Side-chain swaps in a minibinder against 7,8-dihydroneopterin aldolase

The target is bacterial 7,8-dihydroneopterin aldolase: MSDVIEIRGLRVSAIVGVLPEERDREQPLVIDLDLERPFGASATSDDVASTTNYAVVLALVESIVIEGRFQLLETLAHRAARAVLDFDHDIVWVRLRAHKVRPPVPQDVATLGVSCTLHRDT

The starting design is a 75-residue minibinder: ENELEKLAKSLLKVYRKEKNYKFYLRIIERIYKSLGFKPVNFKKELEEAFKAGVEGDEEKFYRILGEVSKKALSQ

Predicted starting complex, target first:
């Protein structure tokens, strides 16, 4: 049994992808994030200092995605997930899902994305 | 170690091949702004810290970062 912090639907407009149109224009991305971190002391004490600062995590992920201008979603997801894991050493694992809302492919797909899971000892 | 110190360390590790310290400055300024801090108050010190960090001088990076983060959190 694990305690998980869930973030759903973080919308970021960013440069990502390898196509010429992707390099020139921001596209909408949706980021979901799961963090396993024991609620422990924070659940008992109601003390903000004893839990993950969600505001910092959101700002960190958004900033990495925007400033990284990545070519691959895999790289974006891995770099953002790694940064979150390294930010709070009490996080056991991070799962980050990132997808393009309007993928630039000829096929008719609703979304195109990746999921990256990192454990502390990986 | 405070939240801002952890953030800066994480950024340096994630982008370890990046040699341009101004890249880190843009990211940290965006994060500070989104969290309600005034990054302009610490821009020179942050530049000095990240310049040291990308050059491999970790002692200088951590020393300056510790000073800046304490001041930022006391505001």
């Amino acid at each position: 049994m694990s305690d998980v912090i869930e973030i759903r639907g973080l919308r970021v407009s960013a440069i990502v992808g390898v196509l010429p149109e992707e390099r020139d224009r921001e596209q909408p991305l949706v980021i979901d994030l799961d963090l396993e971190r024991p609620f422990g002391a924070s659940a008992t004490s109601d003390d903000v200092a004893s839990t993950t600062n969600y505001a910092v995590v959101l700002a960190l992920v958004e900033s990495i995605v925007i400033e990284g201008r990545f070519q691959l979603l895999e790289t974006l997801a891995h770099r953002a997930a790694r940064a979150v894991l390294d930010f709070d050493h009490d996080i056991v694992w991070v799962r980050l899902r990132a997808h393009k809302v309007r993928p630039p492919v000829p096929q008719d797909v609703a979304t195109l994305g990746v999921s990256c899971t990192l454990h502390r000892d990986t | 170690e405070n939240e801002l110190e952890k953030l800066a360390k994480s950024l340096l590790k994630v982008y370890r091949k990046e040699k341009n310290y101004k890249f880190y400055l843009r990211i940290i300024e965006r994060i500070y702004k989104s969290l309600g801090f005034k990054p302009v108050n610490f821009k020179k010190e942050l530049e000095e810290a990240f310049k040291a960090g990308v050059e491999g001088d970790e002692e200088k990076f951590y020393r300056i970062l510790g000073e800046v983060s304490k001041k930022a959190l006391s505001q």

Every structure here is a computed model of target and binder, and every outcome is a prediction, not a measurement.

1. Q: The first round makes the swap Ser10→Glu in the binder's first helix. The starting design cannot be placed reliably on the target, so Ser10 has no assignable contacts. True or false: the variant is predicted to bind less tightly than the start. A: True, it is predicted to bind less tightly. Its placement is also uncertain, so contacts cannot explain the drop. The start remains the working design.

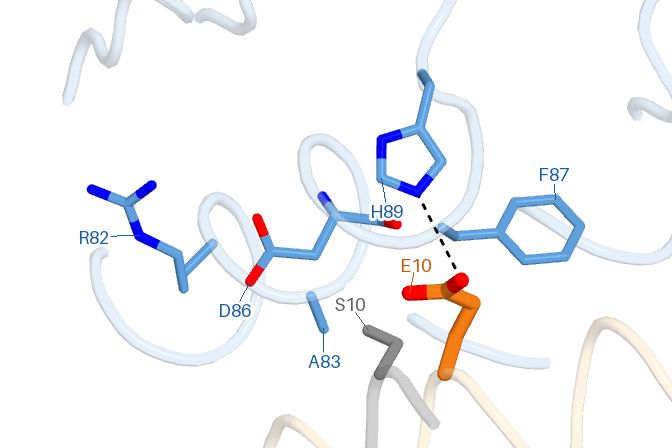
Ser10→Glu, with the old side chain in gray, the new one in orange, and target residues Arg82, Ala83, Asp86, Phe87 and His89 in blue. Throughout, dashed lines are the polar contacts of just the one model drawn; the text follows the consensus of the predictions, so the two can differ.

2. Q: Ser10→Ala removes the hydroxyl from the same serine. For someone deciding whether to order this variant, is it expected to bind better or worse than the working design? A: Better; predicted binding improves. The binder now takes a definite position, with Ala10 against the target's Asp86 and Phe87. A small, nonpolar, helix-favoring residue probably lets the two surfaces sit close together. Ala10 is carried forward.

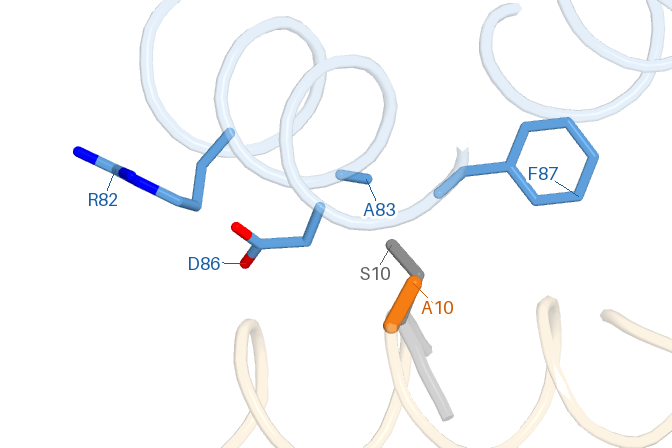
Ser10→Ala, shown with target residues Arg82, Ala83, Asp86 and Phe87.

3. Q: In the binder's second helix, Phe23 rests against the target's Glu67. Is the Phe23→Asp variant predicted to be a poorer binder than the working design? A: No, it is modeled as a better binder. Asp23 only grazes Glu67, but the binder's Ile27 gains contact with target Ser63 and Ile64, and its Arg26 trades a salt bridge to Glu67 for packing against it. Binder Val14 loses contact with target Arg82, and binder Tyr15 with target Ile64. Since an acid is an unlikely partner for glutamate, the gain may come from removing the bulky ring and letting the helix resettle. Asp23 is kept.

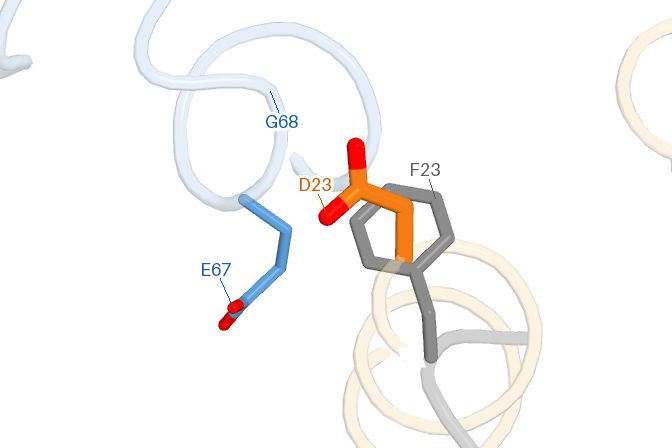
Phe23→Asp, beside target residues Glu67 and Gly68.

4. Q: Leu4, in the binder's first helix, makes no lasting contact with the target. Is the predicted effect of Leu4→Gln on affinity positive, negative or null? A: Negative, and strongly so. The binder no longer finds a reliable position. Target contacts do not explain this, though the leucine may support the binder's own fold in a way that polar glutamine cannot. Leu4 stays.

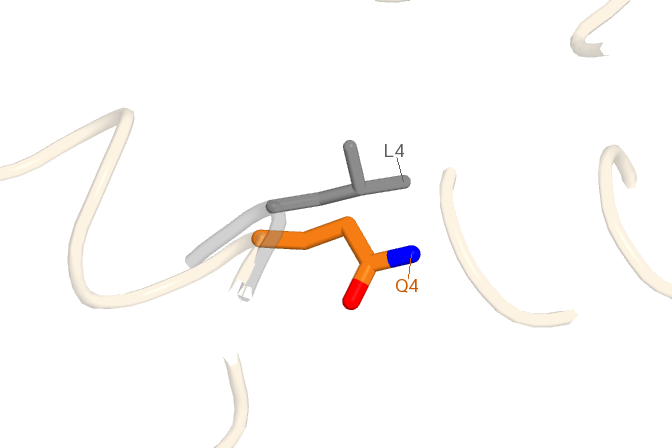
Leu4→Gln, with no target residue near enough to be drawn.

5. Q: The binder's Ala10 sits against target Asp86 and Phe87. How does Ala10→Tyr affect computed affinity relative to the working design? A: Computed affinity falls sharply, and the model loses any clear placement of the binder. The likely reason is that a large aromatic ring cannot fit where a methyl group lies close against the target helix. Ala10 stays.

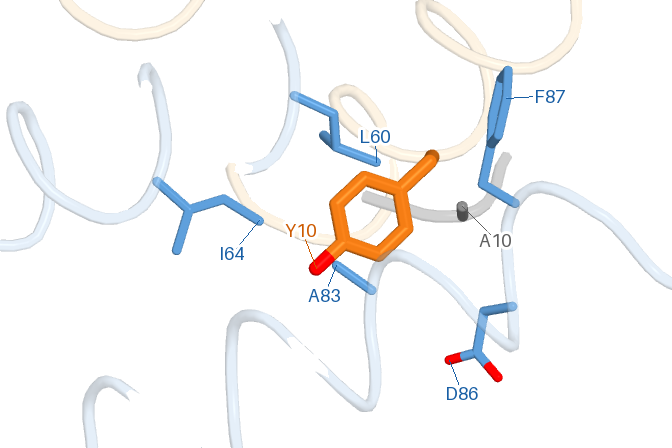
Ala10→Tyr, among target residues Leu60, Ile64, Ala83, Asp86 and Phe87.

6. Q: Lys6, in the binder's first helix, lies against target Phe87. True or false: the Lys6→Arg variant is predicted to bind less tightly than the working design. A: False; predicted binding is roughly equal. Arg6 keeps the contact with Phe87 and adds a hydrogen bond to its backbone. Binder Glu3 also gains a hydrogen bond to target Asn53, and binder Glu18 a salt bridge to target Arg79. These polar links bring no clear benefit, perhaps because water competes for them. The working design keeps Lys6.

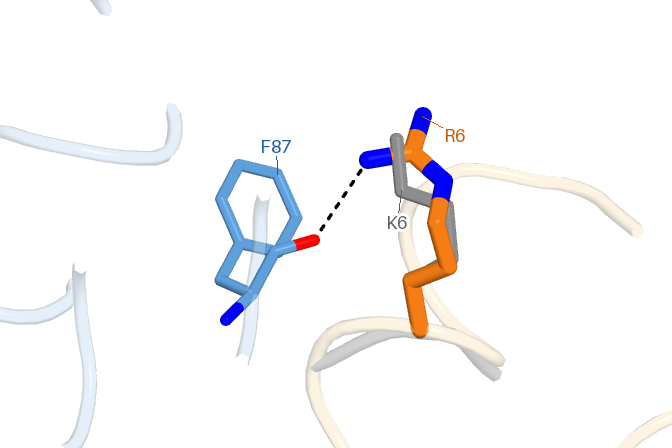
Lys6→Arg, next to target residue Phe87.

7. Q: Arg26, in the binder's second helix, leans on target Glu67. Should someone ordering the Arg26→Tyr variant expect better or worse binding than from the working design? A: Much worse; predicted binding drops steeply. The variant has no dependable position on the target. A flexible, positive side chain probably suits the acidic Glu67 better than a rigid, neutral ring does, even though the working design shows no salt bridge between the pair at this stage. Arg26 is retained.

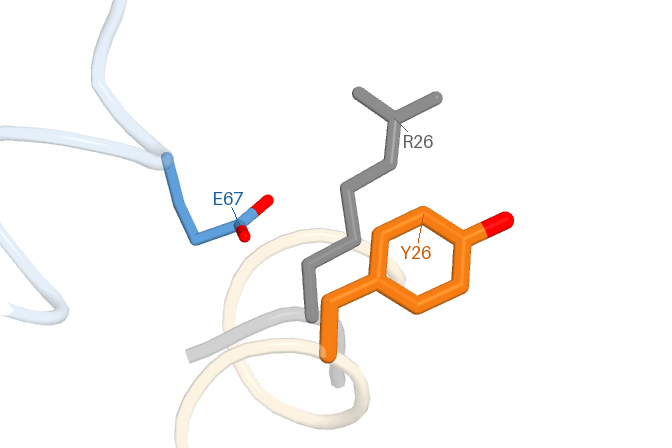
Arg26→Tyr, shown with target residue Glu67.

8. Q: One turn along that helix, the binder's Arg30 touches target Ser63, Ile66 and Glu67 and forms a salt bridge with Glu67. Is the Arg30→Gln variant predicted to be a poorer binder than the working design? A: Yes, a far poorer one, which the model cannot place with confidence. Glutamine is shorter and uncharged, so it likely gives up both the salt bridge and some of the reach across the target helix. Arg30 stays.

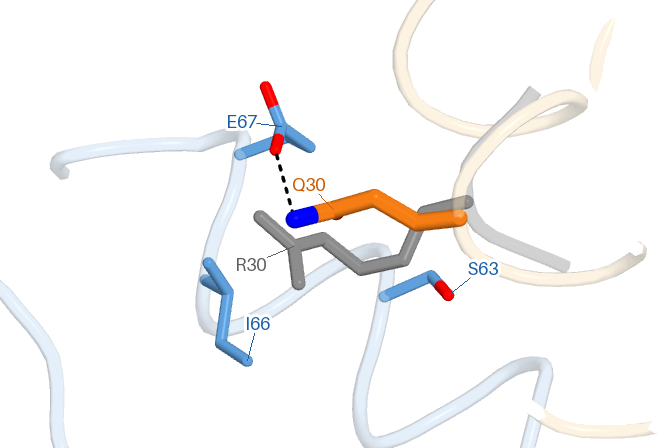
Arg30→Gln, with target residues Ser63, Ile66 and Glu67.

9. Q: The binder's Asp23 only brushes target Glu67. Is the predicted effect of Asp23→Leu on affinity positive, negative or null? A: Positive. Leu23 settles against Glu67, and the binder's Arg26 recovers its salt bridge to that residue. Binder Val14 regains target Arg82, while binder Glu18 forms a salt bridge with target Arg79. Leucine plausibly supplies packing without the like-charge repulsion of aspartate or the bulk of phenylalanine. Leu23 joins the working design.

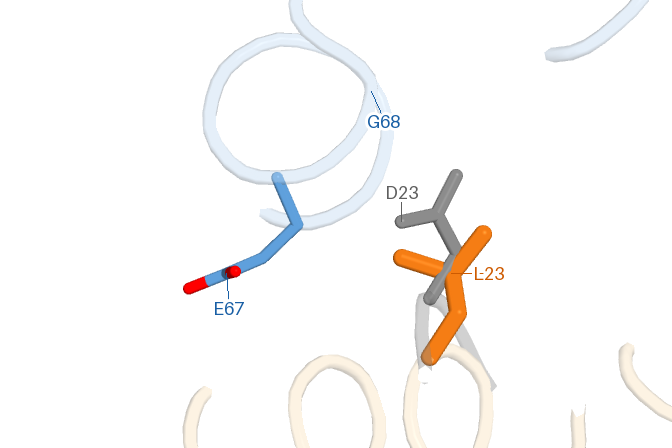
Asp23→Leu, beside target residues Glu67 and Gly68.

10. Q: Val14, in the binder's first helix, nestles against target Arg79, Arg82 and Ala83. What does Val14→Trp do to modeled affinity? A: Modeled affinity decreases from that of the working design. Trp14 reaches target Ile64 and keeps Arg79 but gives up Arg82 and Ala83, and the binder's Tyr15 loses its own contact with Arg79. The large ring seems to disturb a fit that compact valine shares with its neighbor. Val14 stays.

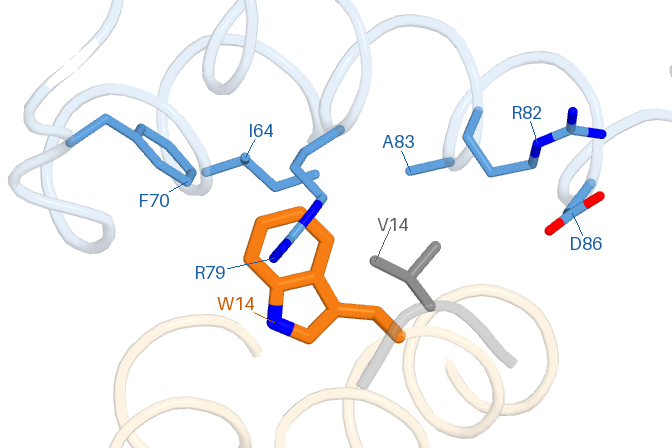
Val14→Trp, among target residues Ile64, Phe70, Arg79, Arg82, Ala83 and Asp86.

11. Q: Ser34, in the binder's second helix, just reaches target Ala59. True or false: the Ser34→Trp variant is expected to bind less tightly than the working design. A: True, and the predicted loss is large. Trp34 does press against Ala59, so the contacts alone do not explain the result. Its rigid double ring may be too big for this spot. The swap is dropped.

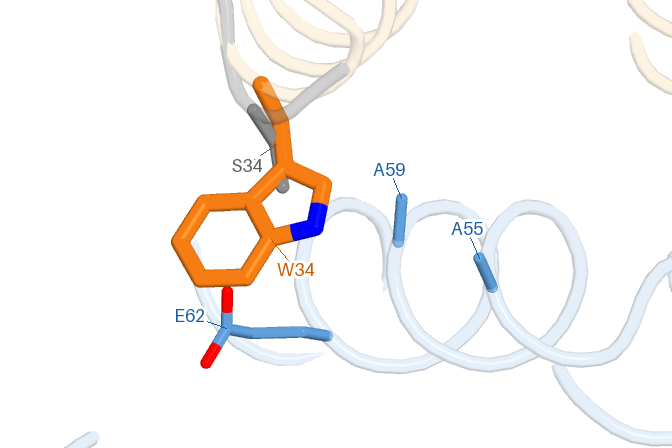
Ser34→Trp, shown with target residues Ala55, Ala59 and Glu62.

12. Q: Ile27, in the binder's second helix, contacts target Ser63, Ile64 and Glu67. If the Ile27→Thr variant were ordered, would it be expected to bind better or worse than the working design? A: Neither; predicted binding is about the same. Thr27 touches the same residues, probably because it shares isoleucine's branching near the backbone. The binder's Leu7, Val14 and Tyr15 lose contact with target Leu60, Arg82 and Arg79, respectively, at no evident cost. The working design keeps Ile27.

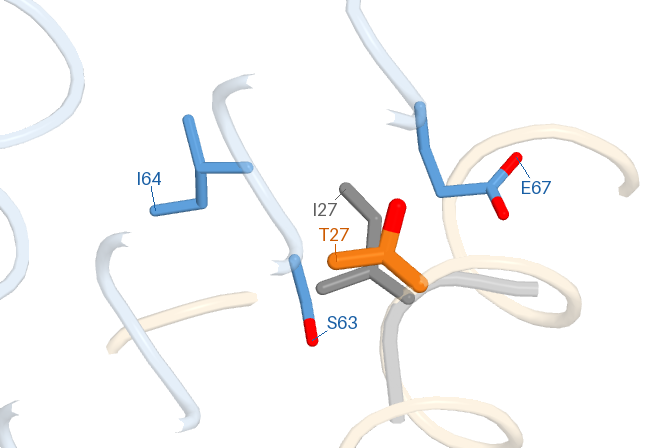
Ile27→Thr, with target residues Ser63, Ile64 and Glu67.

13. Q: This round's swap, Ile27→Gly, removes the binder side chain that meets target Ser63, Ile64 and Glu67. Is the variant modeled as a poorer binder than the working design? A: Yes, a much poorer one, with no settled position on the target. Glycine probably leaves a gap and loosens the helix, whereas isoleucine and threonine both offer enough bulk to meet the target. Ile27 stays.

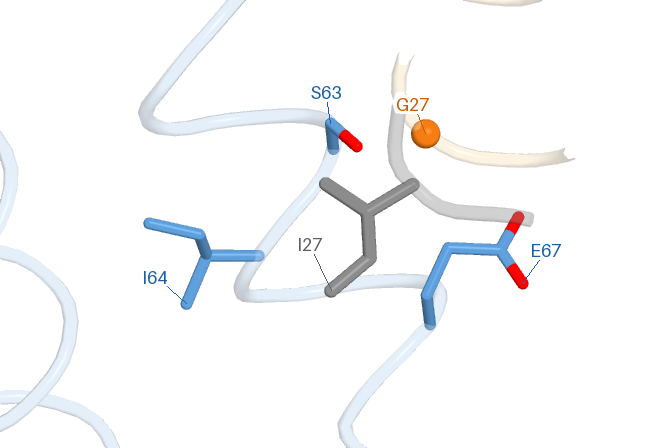
Ile27→Gly, with target residues Ser63, Ile64 and Glu67.

14. Q: Tyr15, in the binder's first helix, lies against target Arg79. Is the computed effect of Tyr15→Leu on affinity positive, negative or null? A: Negative, by a wide margin. Leu15 makes only glancing contact with Arg79. An aromatic ring offers arginine a broad, electron-rich face, which the shorter, aliphatic leucine presumably cannot replace. Tyr15 is retained.

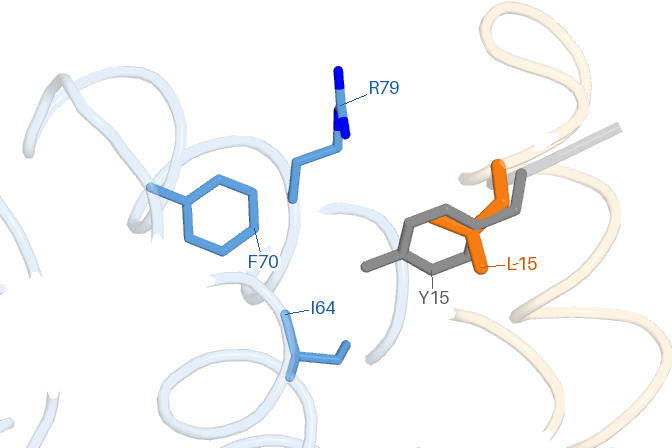
Tyr15→Leu, near target residues Ile64, Phe70 and Arg79.

15. Q: Tyr24, in the binder's second helix, has no consistent contact with the target. How does Tyr24→Leu affect predicted affinity? A: Predicted affinity rises above that of the working design. Leu24 has no consistent target contact either, so the interface offers no direct explanation. Leucine may stabilize the helix or improve the binder's internal packing. Leu24 is carried forward.

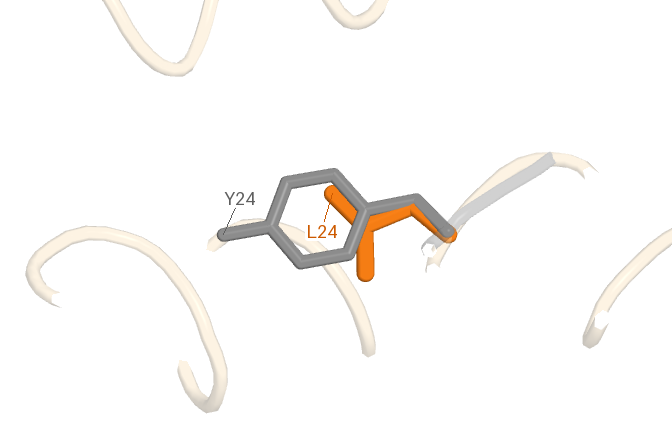
Tyr24→Leu, with no target residue close enough to appear.

16. Q: The binder's Ser34 now lightly touches target Ala59 and Glu62. True or false: the Ser34→Leu variant is predicted to bind less tightly than the working design. A: False; it is predicted to bind more tightly. Leu34 rests on Ala59, although binder Leu7 loses target Val56, and binder Arg30 stops packing against target Glu67 while keeping the salt bridge. Leucine seems large enough to cover the small nonpolar alanine without the crowding suspected for tryptophan. Leu34 joins the working design.

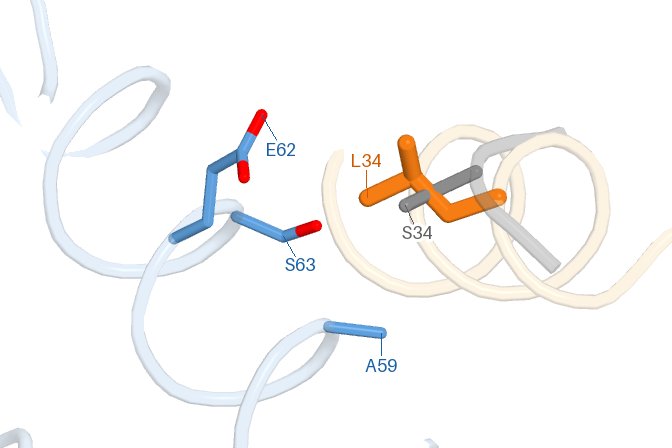
Ser34→Leu, shown with target residues Ala59, Glu62 and Ser63.

17. Q: Glu3, near the start of the binder's first helix, skims target Asn53 and Phe87. For someone weighing an order, is the Glu3→Leu variant expected to bind better or worse than the working design? A: Worse; predicted binding drops. Leu3 makes fuller contact, with target Val56 and Phe87, so packing does not account for the loss. Glutamate may be more useful here because a negative charge tends to stabilize the beginning of a helix. Glu3 stays.

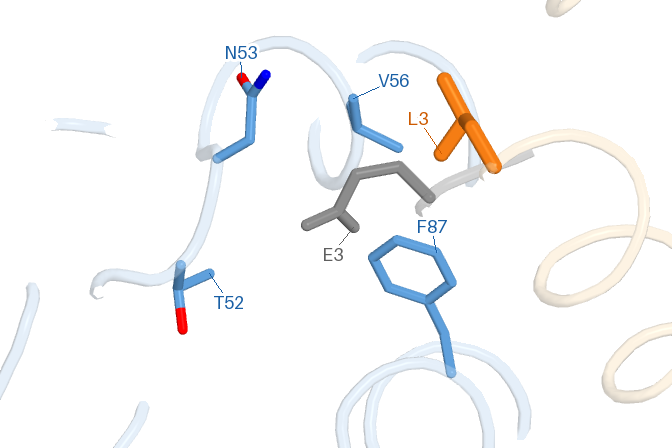
Glu3→Leu, near target residues Thr52, Asn53, Val56 and Phe87.

18. Q: The binder's Ala10 still sits against target Asp86 and Phe87. Is the Ala10→Lys variant predicted to be a poorer binder than the working design? A: Yes, a far poorer one, and its placement becomes unreliable. Lysine could in principle pair with Asp86, but there is probably no room for it. With glutamate and tyrosine also faring badly here, and serine trailing alanine, the site appears to favor a small, nonpolar residue. Ala10 is retained.

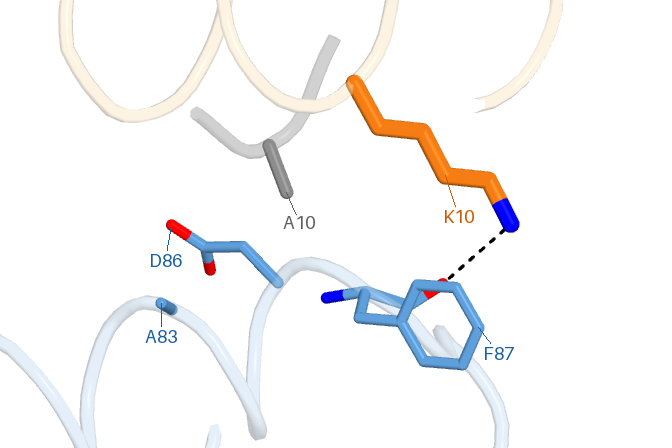
Ala10→Lys, with target residues Ala83, Asp86 and Phe87.

19. Q: The binder's Arg26 now both lies against target Glu67 and forms a salt bridge with it. Is the modeled effect of Arg26→Val on affinity positive, negative or null? A: Strongly negative. Val26 still touches Glu67 but cannot pair with its charge. Binder Leu7 regains target Val56, while binder Leu35 loses target Ala59. Together with the tyrosine round, this suggests that arginine's charge and reach matter more than contact alone. Arg26 stays.

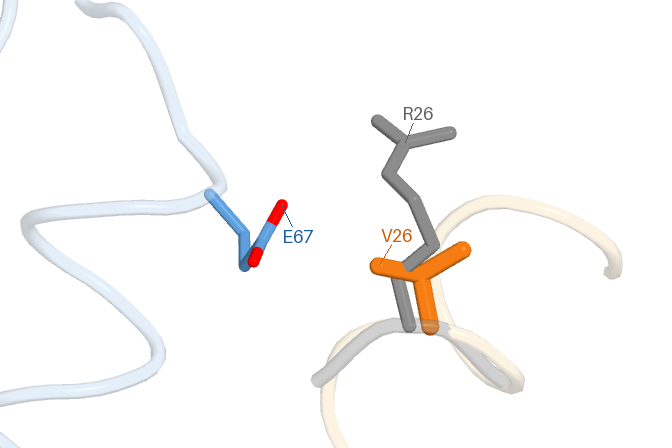
Arg26→Val, beside target residue Glu67.

The best design carries Ser10→Ala, Phe23→Leu (by way of Asp), Tyr24→Leu and Ser34→Leu. It has a confidently modeled interface and is predicted to bind far better than the start.

Its sequence is: ENELEKLAKALLKVYRKEKNYKLLLRIIERIYKLLGFKPVNFKKELEEAFKAGVEGDEEKFYRILGEVSKKALSQ

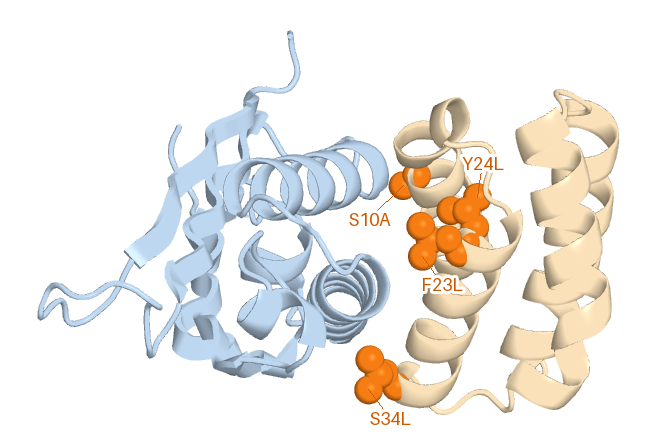
The whole final complex, with the target in pale blue, the binder in pale orange, and side chains that differ from the start as orange spheres.

Against this target, the predictions favor two binder helices that combine close nonpolar packing with complementary charges. On the first helix, they favor a small alanine at position 10 against target Asp86 and Phe87, a compact valine at 14 against target Arg79, Arg82 and Ala83, and an aromatic tyrosine at 15 against Arg79. The binder's Lys6, Leu7 and Leu11 together cover target Phe87, Leu60 and Ile64, while its Lys13 and Glu18 form salt bridges with target Asp86 and Arg79. Of these supporting positions, only 6 is tested, and arginine does about as well there.

On the second helix, the predictions favor arginines at 26 and 30 paired with target Glu67, with leucine at 23 alongside. Position 27 takes isoleucine or threonine, and leucine at 34 suits target Ala59. The binder's untested Ile31 and Leu35 extend the packing across target Val56, Ala59, Leu60 and Ser63. Away from the interface, leucine is favored at binder positions 4 and 24, possibly for the sake of the fold.

The predictions disfavor large or charged residues at binder position 10, tryptophan at 14 or 34, leucine at 3 or 15, glycine at 27, and the neutral replacements tried for Arg26 and Arg30. Added contact does not by itself improve predicted binding; the models favor side chains whose size and charge match the patch they face.